# A minibinder against a beta-lactamase-inhibitor-like PepSY-like protein

The binder covers an exposed strand of the target, a neighbouring patch rich in aromatic side chains, and a loop near the C-terminus. The target is a beta-lactamase-inhibitor-like PepSY-like domain-containing protein from Lewinellaceae, possibly a single domain of it. All structures and binding outcomes here are computed rather than measured.

Target sequence: MKKQIALFVLSALTVTTVSAQEMLFSAKLKKEEIPAVVITAQESDYPGMEITDYEAVPLEFIGEDWIVHPNTAAFANKDYDTYLITFSGDRLKGQATYDRDGNLISARERMENVPLPHYIQRAVAQSYPGWAMAMDHELLTINRKGQKRVYYRIELDKAGKTRNVVYDGNANEVKEGKVHHLG

Starting binder, 73 residues: MKTVEEMVKEVAEEAGVSEDSARKIVNIIKKYYGEDSNIEPVDEEELAKLDPNYPWFKVINKYGDVQYFYVTR

Predicted structure:
Amino acid sequence: MKKQIALFVLSALTVTTVSAQEMLFSAKLKKEEIPAVVITAQESDYPGMEITDYEAVPLEFIGEDWIVHPNTAAFANKDYDTYLITFSGDRLKGQATYDRDGNLISARERMENVPLPHYIQRAVAQSYPGWAMAMDHELLTINRKGQKRVYYRIELDKAGKTRNVVYDGNANEVKEGKVHHLG
Amino acid sequence: MKTVEEMVKEVAEEAGVSEDSARKIVNIIKKYYGEDSNIEPVDEEELAKLDPNYPWFKVINKYGDVQYFYVTR
């Protein structure tokens, strides 16, 4: 059991009875609940990856560059037609979304330890003078309906302080928000 | 009661998405939980009980029922 659950029990003795279970659950599925054609498509698209999670979500929850993950008590009895598969490999984590027929709807891939293109390095240096860029950048690739977007997550260091910034493939800085990483 | 535009700005800021994307998220959530629902980021006490790696939100319907969701990019 995670430390957060134990801390929640200790700290939540006076909190509402909305249970910690509802706050932590998603629409997770067992492998047997996923159409075989989807599993086959995933293995073909991403050979050799370890699948770490299966979810069912409404298609509308899967946007161009965002996914809504409901905390799933409200959705437990809904007939979903879209499957989100989370997978990992060597320095790669990703999520791929399929319809019931095994067609790929979208994919998100996060790769560690990627080189930073020079035009991104220049943009970062211009915006953050005096900050050193760490060596282990992350690349996020989002492919949806044949449109590909890339984002670089860059750790900056100055005098022992660290900061993460995100740049898109056009060298524009974008808000990171509270998004950490896929898993 | 929060306005839709206030909800959109908060979602855009917290999830790190454009206001256009945040509007789509707000509209979809309200479609599923009720048009009178309020959406707001979870507070720090709530976040401590959730997976802190994600930007969490709560949606509160007109009856006071609370549901949670998070957004990934």

At the start, the binder's third strand pairs with the target backbone, joining binder Tyr68, Tyr70 and Thr72 to target Asn71, His69 and Ile67, respectively. Its second helix lies across target Phe61, Trp66, Val68 and Phe75, and its first helix reaches target Lys178. Every change is made in the binder, and each mutant is compared with the parent, the best design so far.

## 1. Aspartate in place of Asn53, lysine in place of Arg73

Against the parent, these changes are predicted to leave binding about the same. Loop position 53 only grazes the target with either side chain. Arg73 brushes several target residues, whereas Lys73 hydrogen-bonds through its backbone to target Arg108 and rests against Gly183. The binder shifts without a net benefit, and the starting design remains the parent.

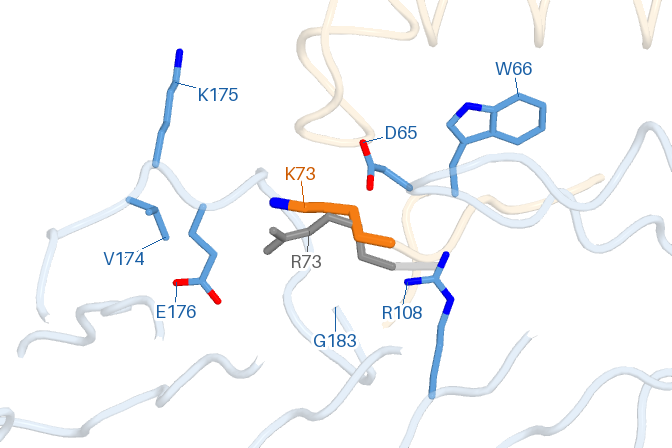
Lysine (orange) in place of binder Arg73 (gray), with target residues including Arg108 and Gly183 in blue. Only one of the repeated predictions is pictured each time, with dashes for its possible hydrogen bonds; some don't hold up in repeat predictions, and the text doesn't count them.

## 2. Isoleucine in place of Glu45, methionine in place of Tyr54

This mutant's predicted engagement with the target remains about steady. Position 45, in the third helix, has no lasting target contact either way. Loop residue Tyr54 skims target His181, while Met54 lies against target Gly183. The binder shifts and its Pro55 leaves target Val179, so one contact may simply offset another. Neither change is kept.

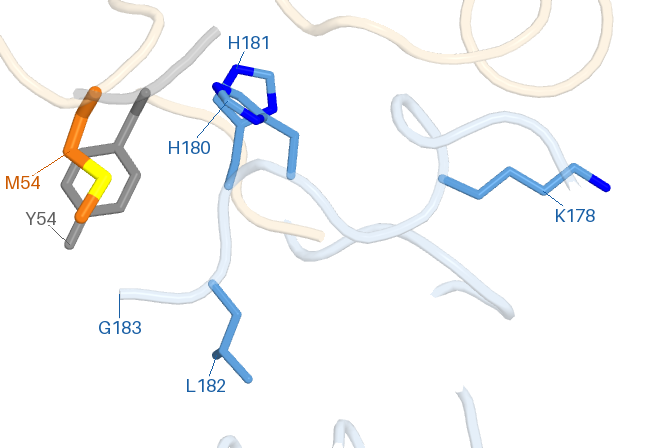
Methionine in place of binder Tyr54, with target His181 and Gly183.

## 3. Phenylalanine in place of Tyr70

It would seem that this change leaves predicted affinity higher. The strand residue keeps its backbone hydrogen bond and packing with target His69 but loses a further hydrogen bond to it, and binder Pro55 loses touch with target Val179. A hydroxyl must shed water to enter an interface, and this one's bond may not repay that cost. Phe70 is carried forward.

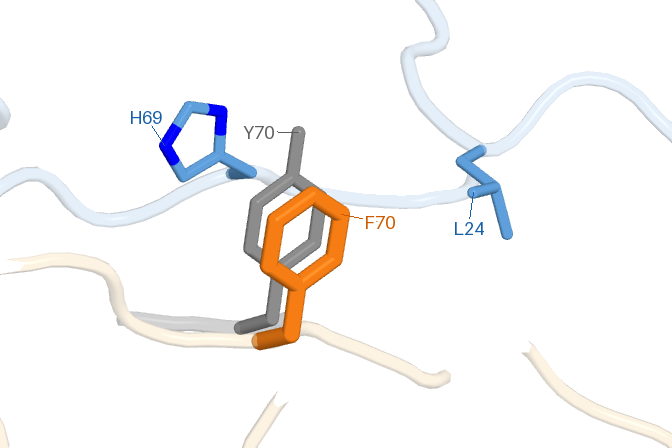
Phenylalanine in place of binder Tyr70, with target Leu24 and His69.

## 4. Valine in place of Tyr54, asparagine in place of Tyr68

After these changes, the binder is expected to hold on about as tightly as the parent does. Val54 gives up the tyrosine's packing against target His181. Asn68 touches target Met23 and preserves the backbone bond to target Asn71, suggesting that strand pairing here needs no aromatic ring. The parent stays.

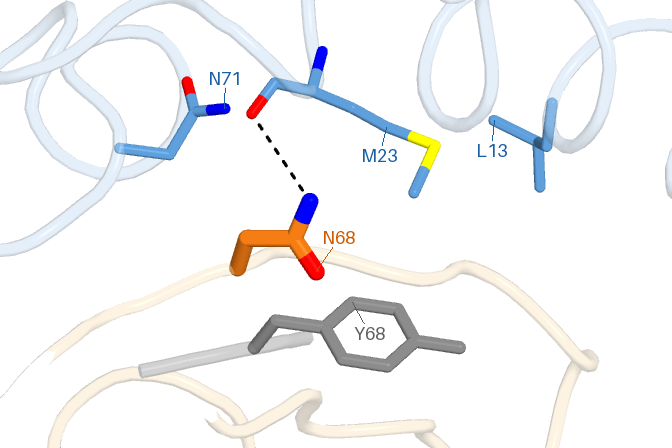
Asparagine in place of binder Tyr68, with target Met23 and Asn71.

## 5. Serine in place of Thr72

Computed affinity following this change is roughly maintained. Serine keeps the strand's backbone bond to target Ile67 and the hydrogen bond to target His69. Lacking threonine's methyl group, it loses packing against target His69 and Gly183, but a new hydrogen bond to target Gln95 may compensate. The parent keeps threonine.

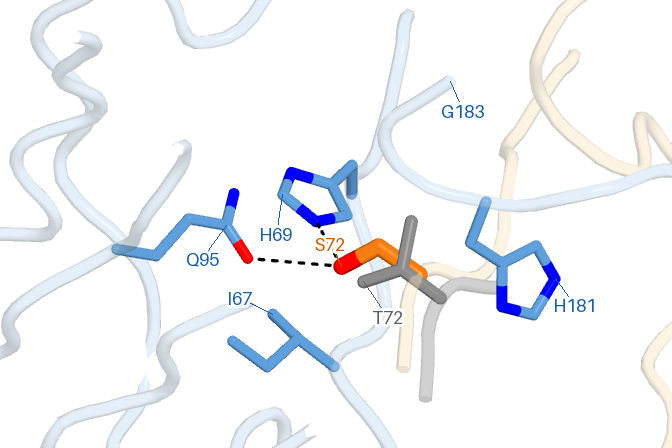
Serine in place of binder Thr72, with target Ile67, His69 and Gln95.

## 6. Aspartate in place of Glu14

Against the parent, this change is predicted to make a better binder. Both versions of this first-helix residue lie against target Lys178 and bond to its backbone, but aspartate adds a salt bridge, while binder Glu13 loses its own to that lysine. Binder Pro55 regains target Val179, and binder Arg73 settles against target Leu140 and Tyr151. The shorter acid may seat this whole region better. Asp14 is carried forward.

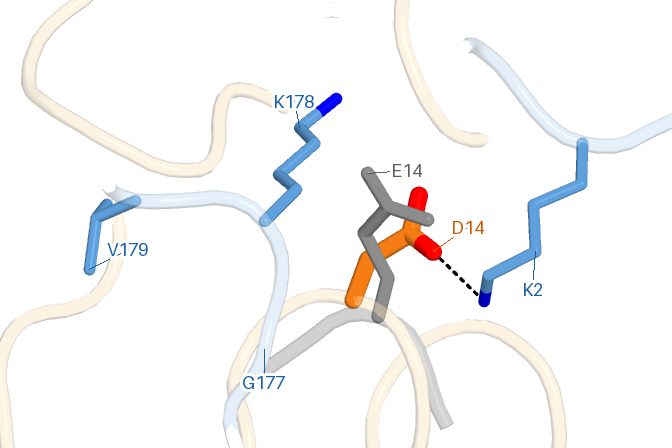
Aspartate in place of binder Glu14, with target Gly177, Lys178 and Val179.

## 7. Arginine in place of Tyr33

This mutant's modelled engagement with the target fades. Either side chain reaches from the second helix to target Phe75, but a charged one may suit that nonpolar ring less well. Binder Arg73 also loses target Leu140, and new contacts with target Thr72 and Phe75 apparently fail to compensate. Tyr33 stays.

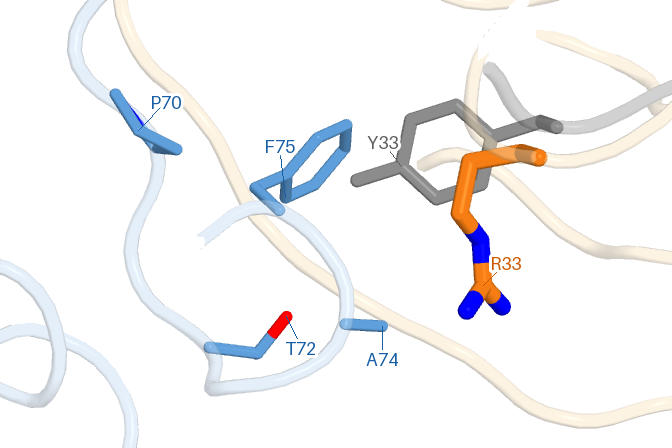
Arginine in place of binder Tyr33, with target Thr72 and Phe75.

## 8. Isoleucine in place of Tyr33, tryptophan in place of Arg73

This pair appears to leave predicted affinity lower. Ile33 still meets target Phe75. Trp73 spreads over target Leu140, Ile142, Tyr151 and Lys178 and gains a backbone bond to target Arg108, but lacks arginine's hydrogen bond to the backbone of target Lys175. Either change could be responsible, and both are dropped.

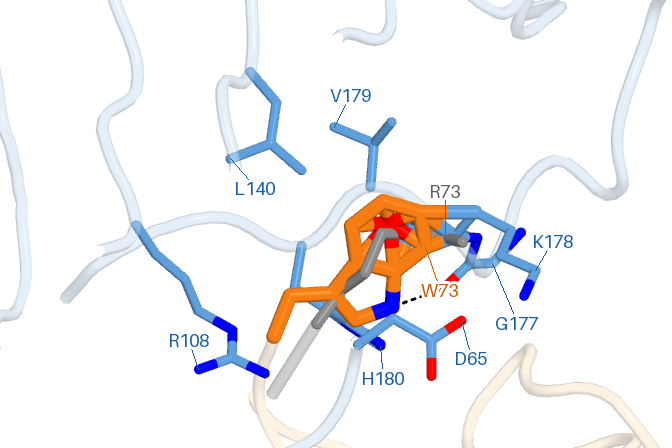
Tryptophan in place of binder Arg73, with target Arg108, Leu140 and Lys178.

## 9. Proline in place of Phe70

After this change, the binder is predicted to hold on far more loosely than the parent does. Proline retains packing and a backbone bond with target His69, but the binder shifts. Its Tyr68 unpairs from target Asn71, and its Ile28 and Tyr33 leave target Trp66 and Phe75. Proline has a constrained backbone and no amide hydrogen, so it probably distorts the pairing strand. Phe70 stays.

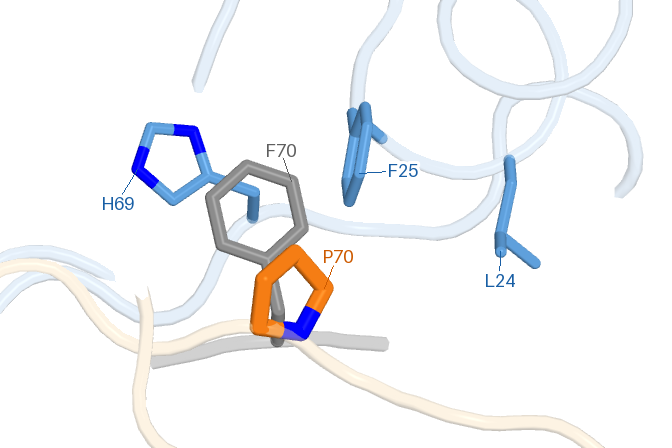
Proline in place of binder Phe70, with target Leu24, Phe25 and His69.

## 10. Serine in place of Asp14, glycine in place of Ile29

Computed affinity following these changes decreases sharply. Ser14 keeps the backbone bond to target Lys178 but loses the salt bridge and packing. Ile29 only grazes target Val68, yet glycine removes that touch and may destabilize the second helix. The binder shifts, and its Arg73 loses target Leu140 and Lys175. The two effects cannot be separated, and neither change is kept.

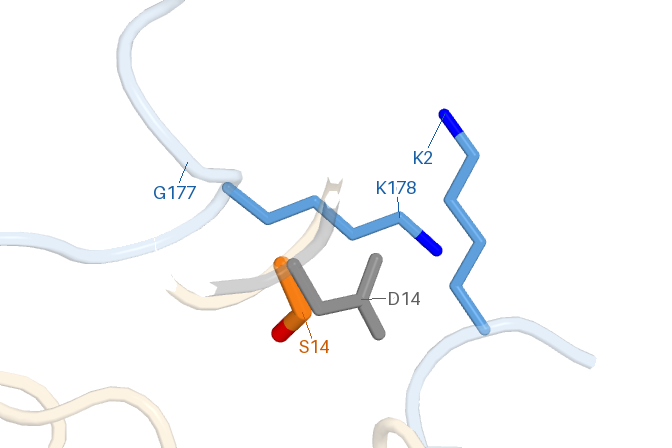
Serine in place of binder Asp14, with target Gly177 and Lys178.

## 11. Methionine in place of Ala12

Against the parent, this change is predicted to make a poorer binder. Ala12, in the first helix, lightly touches target Lys175, while methionine finds no stable partner on the target. Binder Tyr32 also stops packing against target Glu60. These small differences do not clearly explain the result. Ala12 stays.

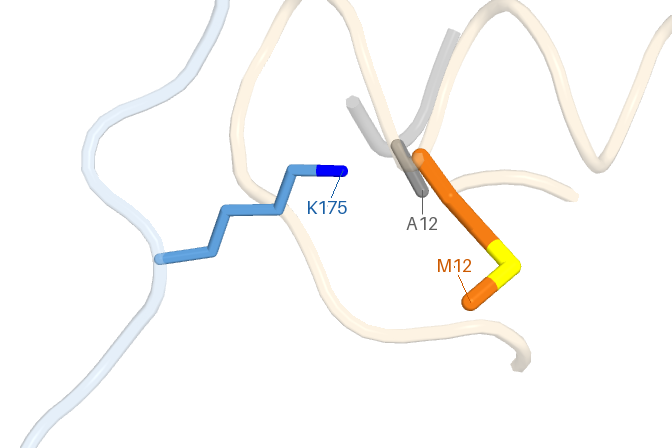
Methionine in place of binder Ala12, with target Lys175.

## 12. Glutamine in place of Arg73

This mutant's predicted engagement with the target fades greatly. Arginine lies against target Leu140 and Tyr151 and hydrogen-bonds to the backbone of target Lys175, whereas glutamine rests only against target His181. The binder shifts, and its Asp14 loses the backbone bond to target Lys178. The shorter, neutral side chain probably cannot anchor the binder's end in the same way. Arg73 stays.

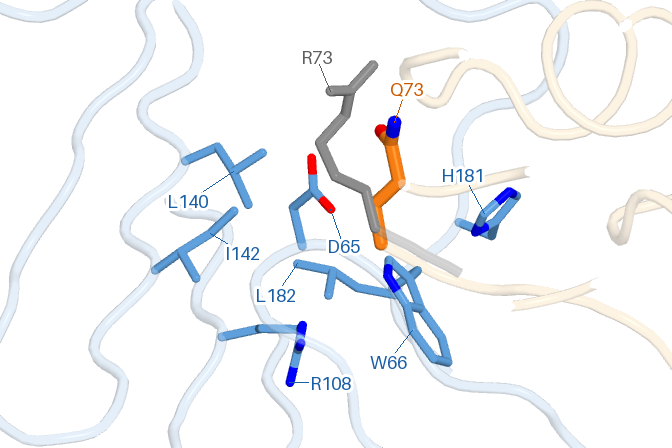
Glutamine in place of binder Arg73, with target Arg108, Leu140 and His181.

## 13. Leucine in place of Ile25

It would seem that this change leaves modelled affinity about where it was. In the second helix, isoleucine contacts target Trp66 and Val68, and leucine only Trp66. Binder Lys24 and Ile28 also leave Trp66, but new first-helix contacts with target Lys175 and Val179 may balance the losses. The parent is unchanged.

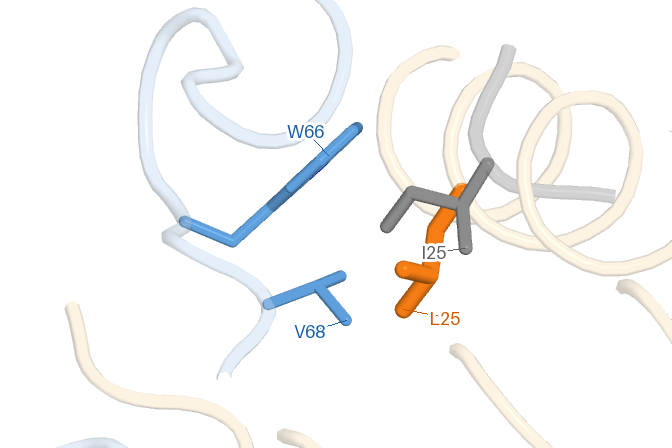
Leucine in place of binder Ile25, with target Trp66 and Val68.

## 14. Aspartate in place of Gln67, alanine in place of Val71

After these two strand changes, the binder is expected to hold on more tightly than the parent does. Gln67 merely brushes target Asn71, while Asp67 packs against and hydrogen-bonds to target Thr72. Position 71 has only glancing contacts either way, and the binder's own Thr72 loses its contacts with target His69. This mutant alone cannot show which change matters. Both are carried forward.

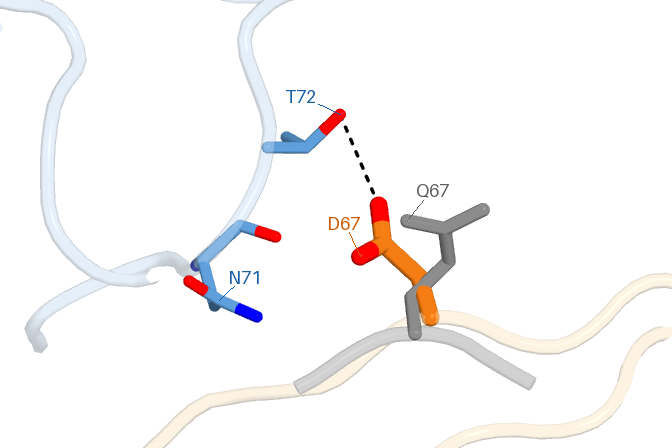
Aspartate in place of binder Gln67, with target Asn71 and Thr72.

## 15. Glutamine in place of Asp67

Predicted affinity following this reversal is roughly maintained. The hydrogen bond and packing with target Thr72 disappear at little apparent cost. That points to Ala71 as the likelier source of the preceding gain, although its contacts do not explain why. The parent keeps Asp67.

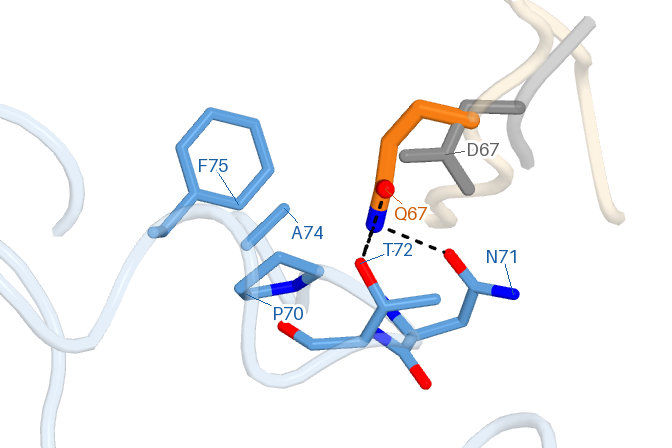
Glutamine in place of binder Asp67, with target Asn71, Thr72 and Ala74.

## 16. Arginine in place of Tyr33, lysine in place of Ala48

Against the parent, this pair is predicted to leave binding essentially unchanged. Tyr33 now only skims target Thr72 and Phe75, and arginine makes no lasting contact. Position 48, in the third helix, stays clear of the target. Arginine may cost less than in mutant 7 because tyrosine contributes less in this parent, though Lys48 could also compensate. Neither change is kept.

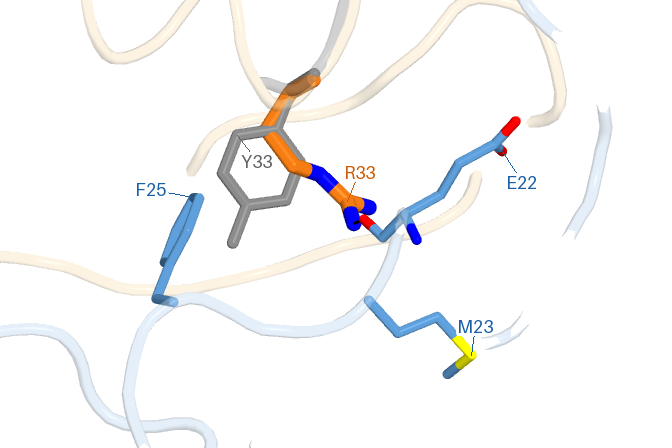
Arginine in place of binder Tyr33, with the old binder laid onto the new pose and target Glu22, Met23 and Phe25 drawn.

## 17. Proline in place of Phe70

This mutant's computed engagement with the target falls steeply. Packing and a backbone bond with target His69 persist, so the contacts alone do not explain the drop. The binder shifts as in mutant 9, again suggesting that proline strains the strand. Phe70 stays.

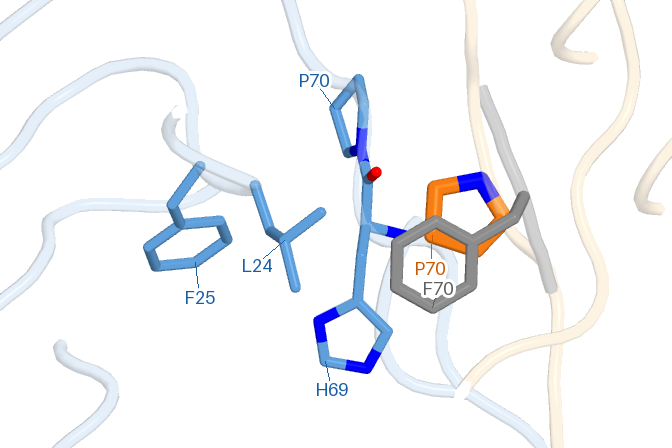
Proline in place of binder Phe70, with target Phe25, His69 and Pro70.

## What this target wants from a binder

The best design is mutant 14, which carries Asp14, Asp67, Phe70 and Ala71 and is predicted to bind far better than the starting design.

Final binder: MKTVEEMVKEVAEDAGVSEDSARKIVNIIKKYYGEDSNIEPVDEEELAKLDPNYPWFKVINKYGDVDYFFATR

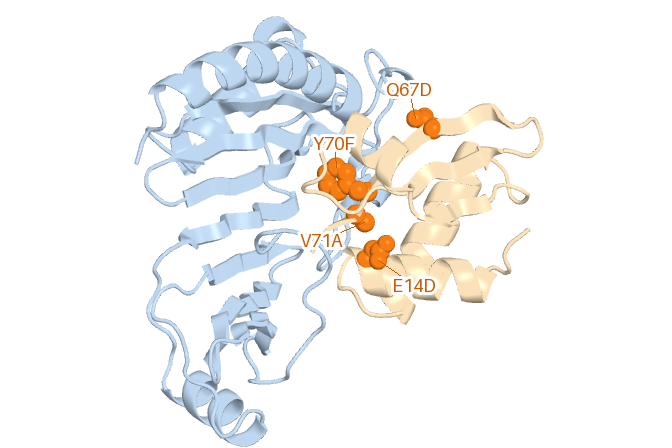
The whole final complex, with the target pale blue, the binder pale orange and the side chains that differ from the start as orange spheres.

The predictions favor a regular binder strand whose positions 68, 70 and 72 pair with target Asn71, His69 and Ile67. Phenylalanine is preferred to tyrosine at 70, and a small side chain probably helps at 71. Positions 67, 68 and 72 tolerate the polar alternatives tried.

They also favor two charged anchors on the binder: a short acid at 14 for target Lys178, and arginine at 73 for target Leu140, Tyr151 and the Lys175 backbone. Lysine at 73 is tolerated in a double mutant, but on a parent whose arginine lacks those firm contacts. On the second helix, Ile25, Ile28 and Tyr32 cover the target's aromatic patch while Lys31 pairs with target Glu60. Of these four, only 25 is varied, and it accepts leucine.

The predictions argue against proline at 70, glutamine at 73, methionine at 12, and arginine at 33 when that position packs against target Phe75. They also disfavor serine at 14 combined with glycine at 29, and isoleucine at 33 combined with tryptophan at 73, despite the tryptophan's broader contacts.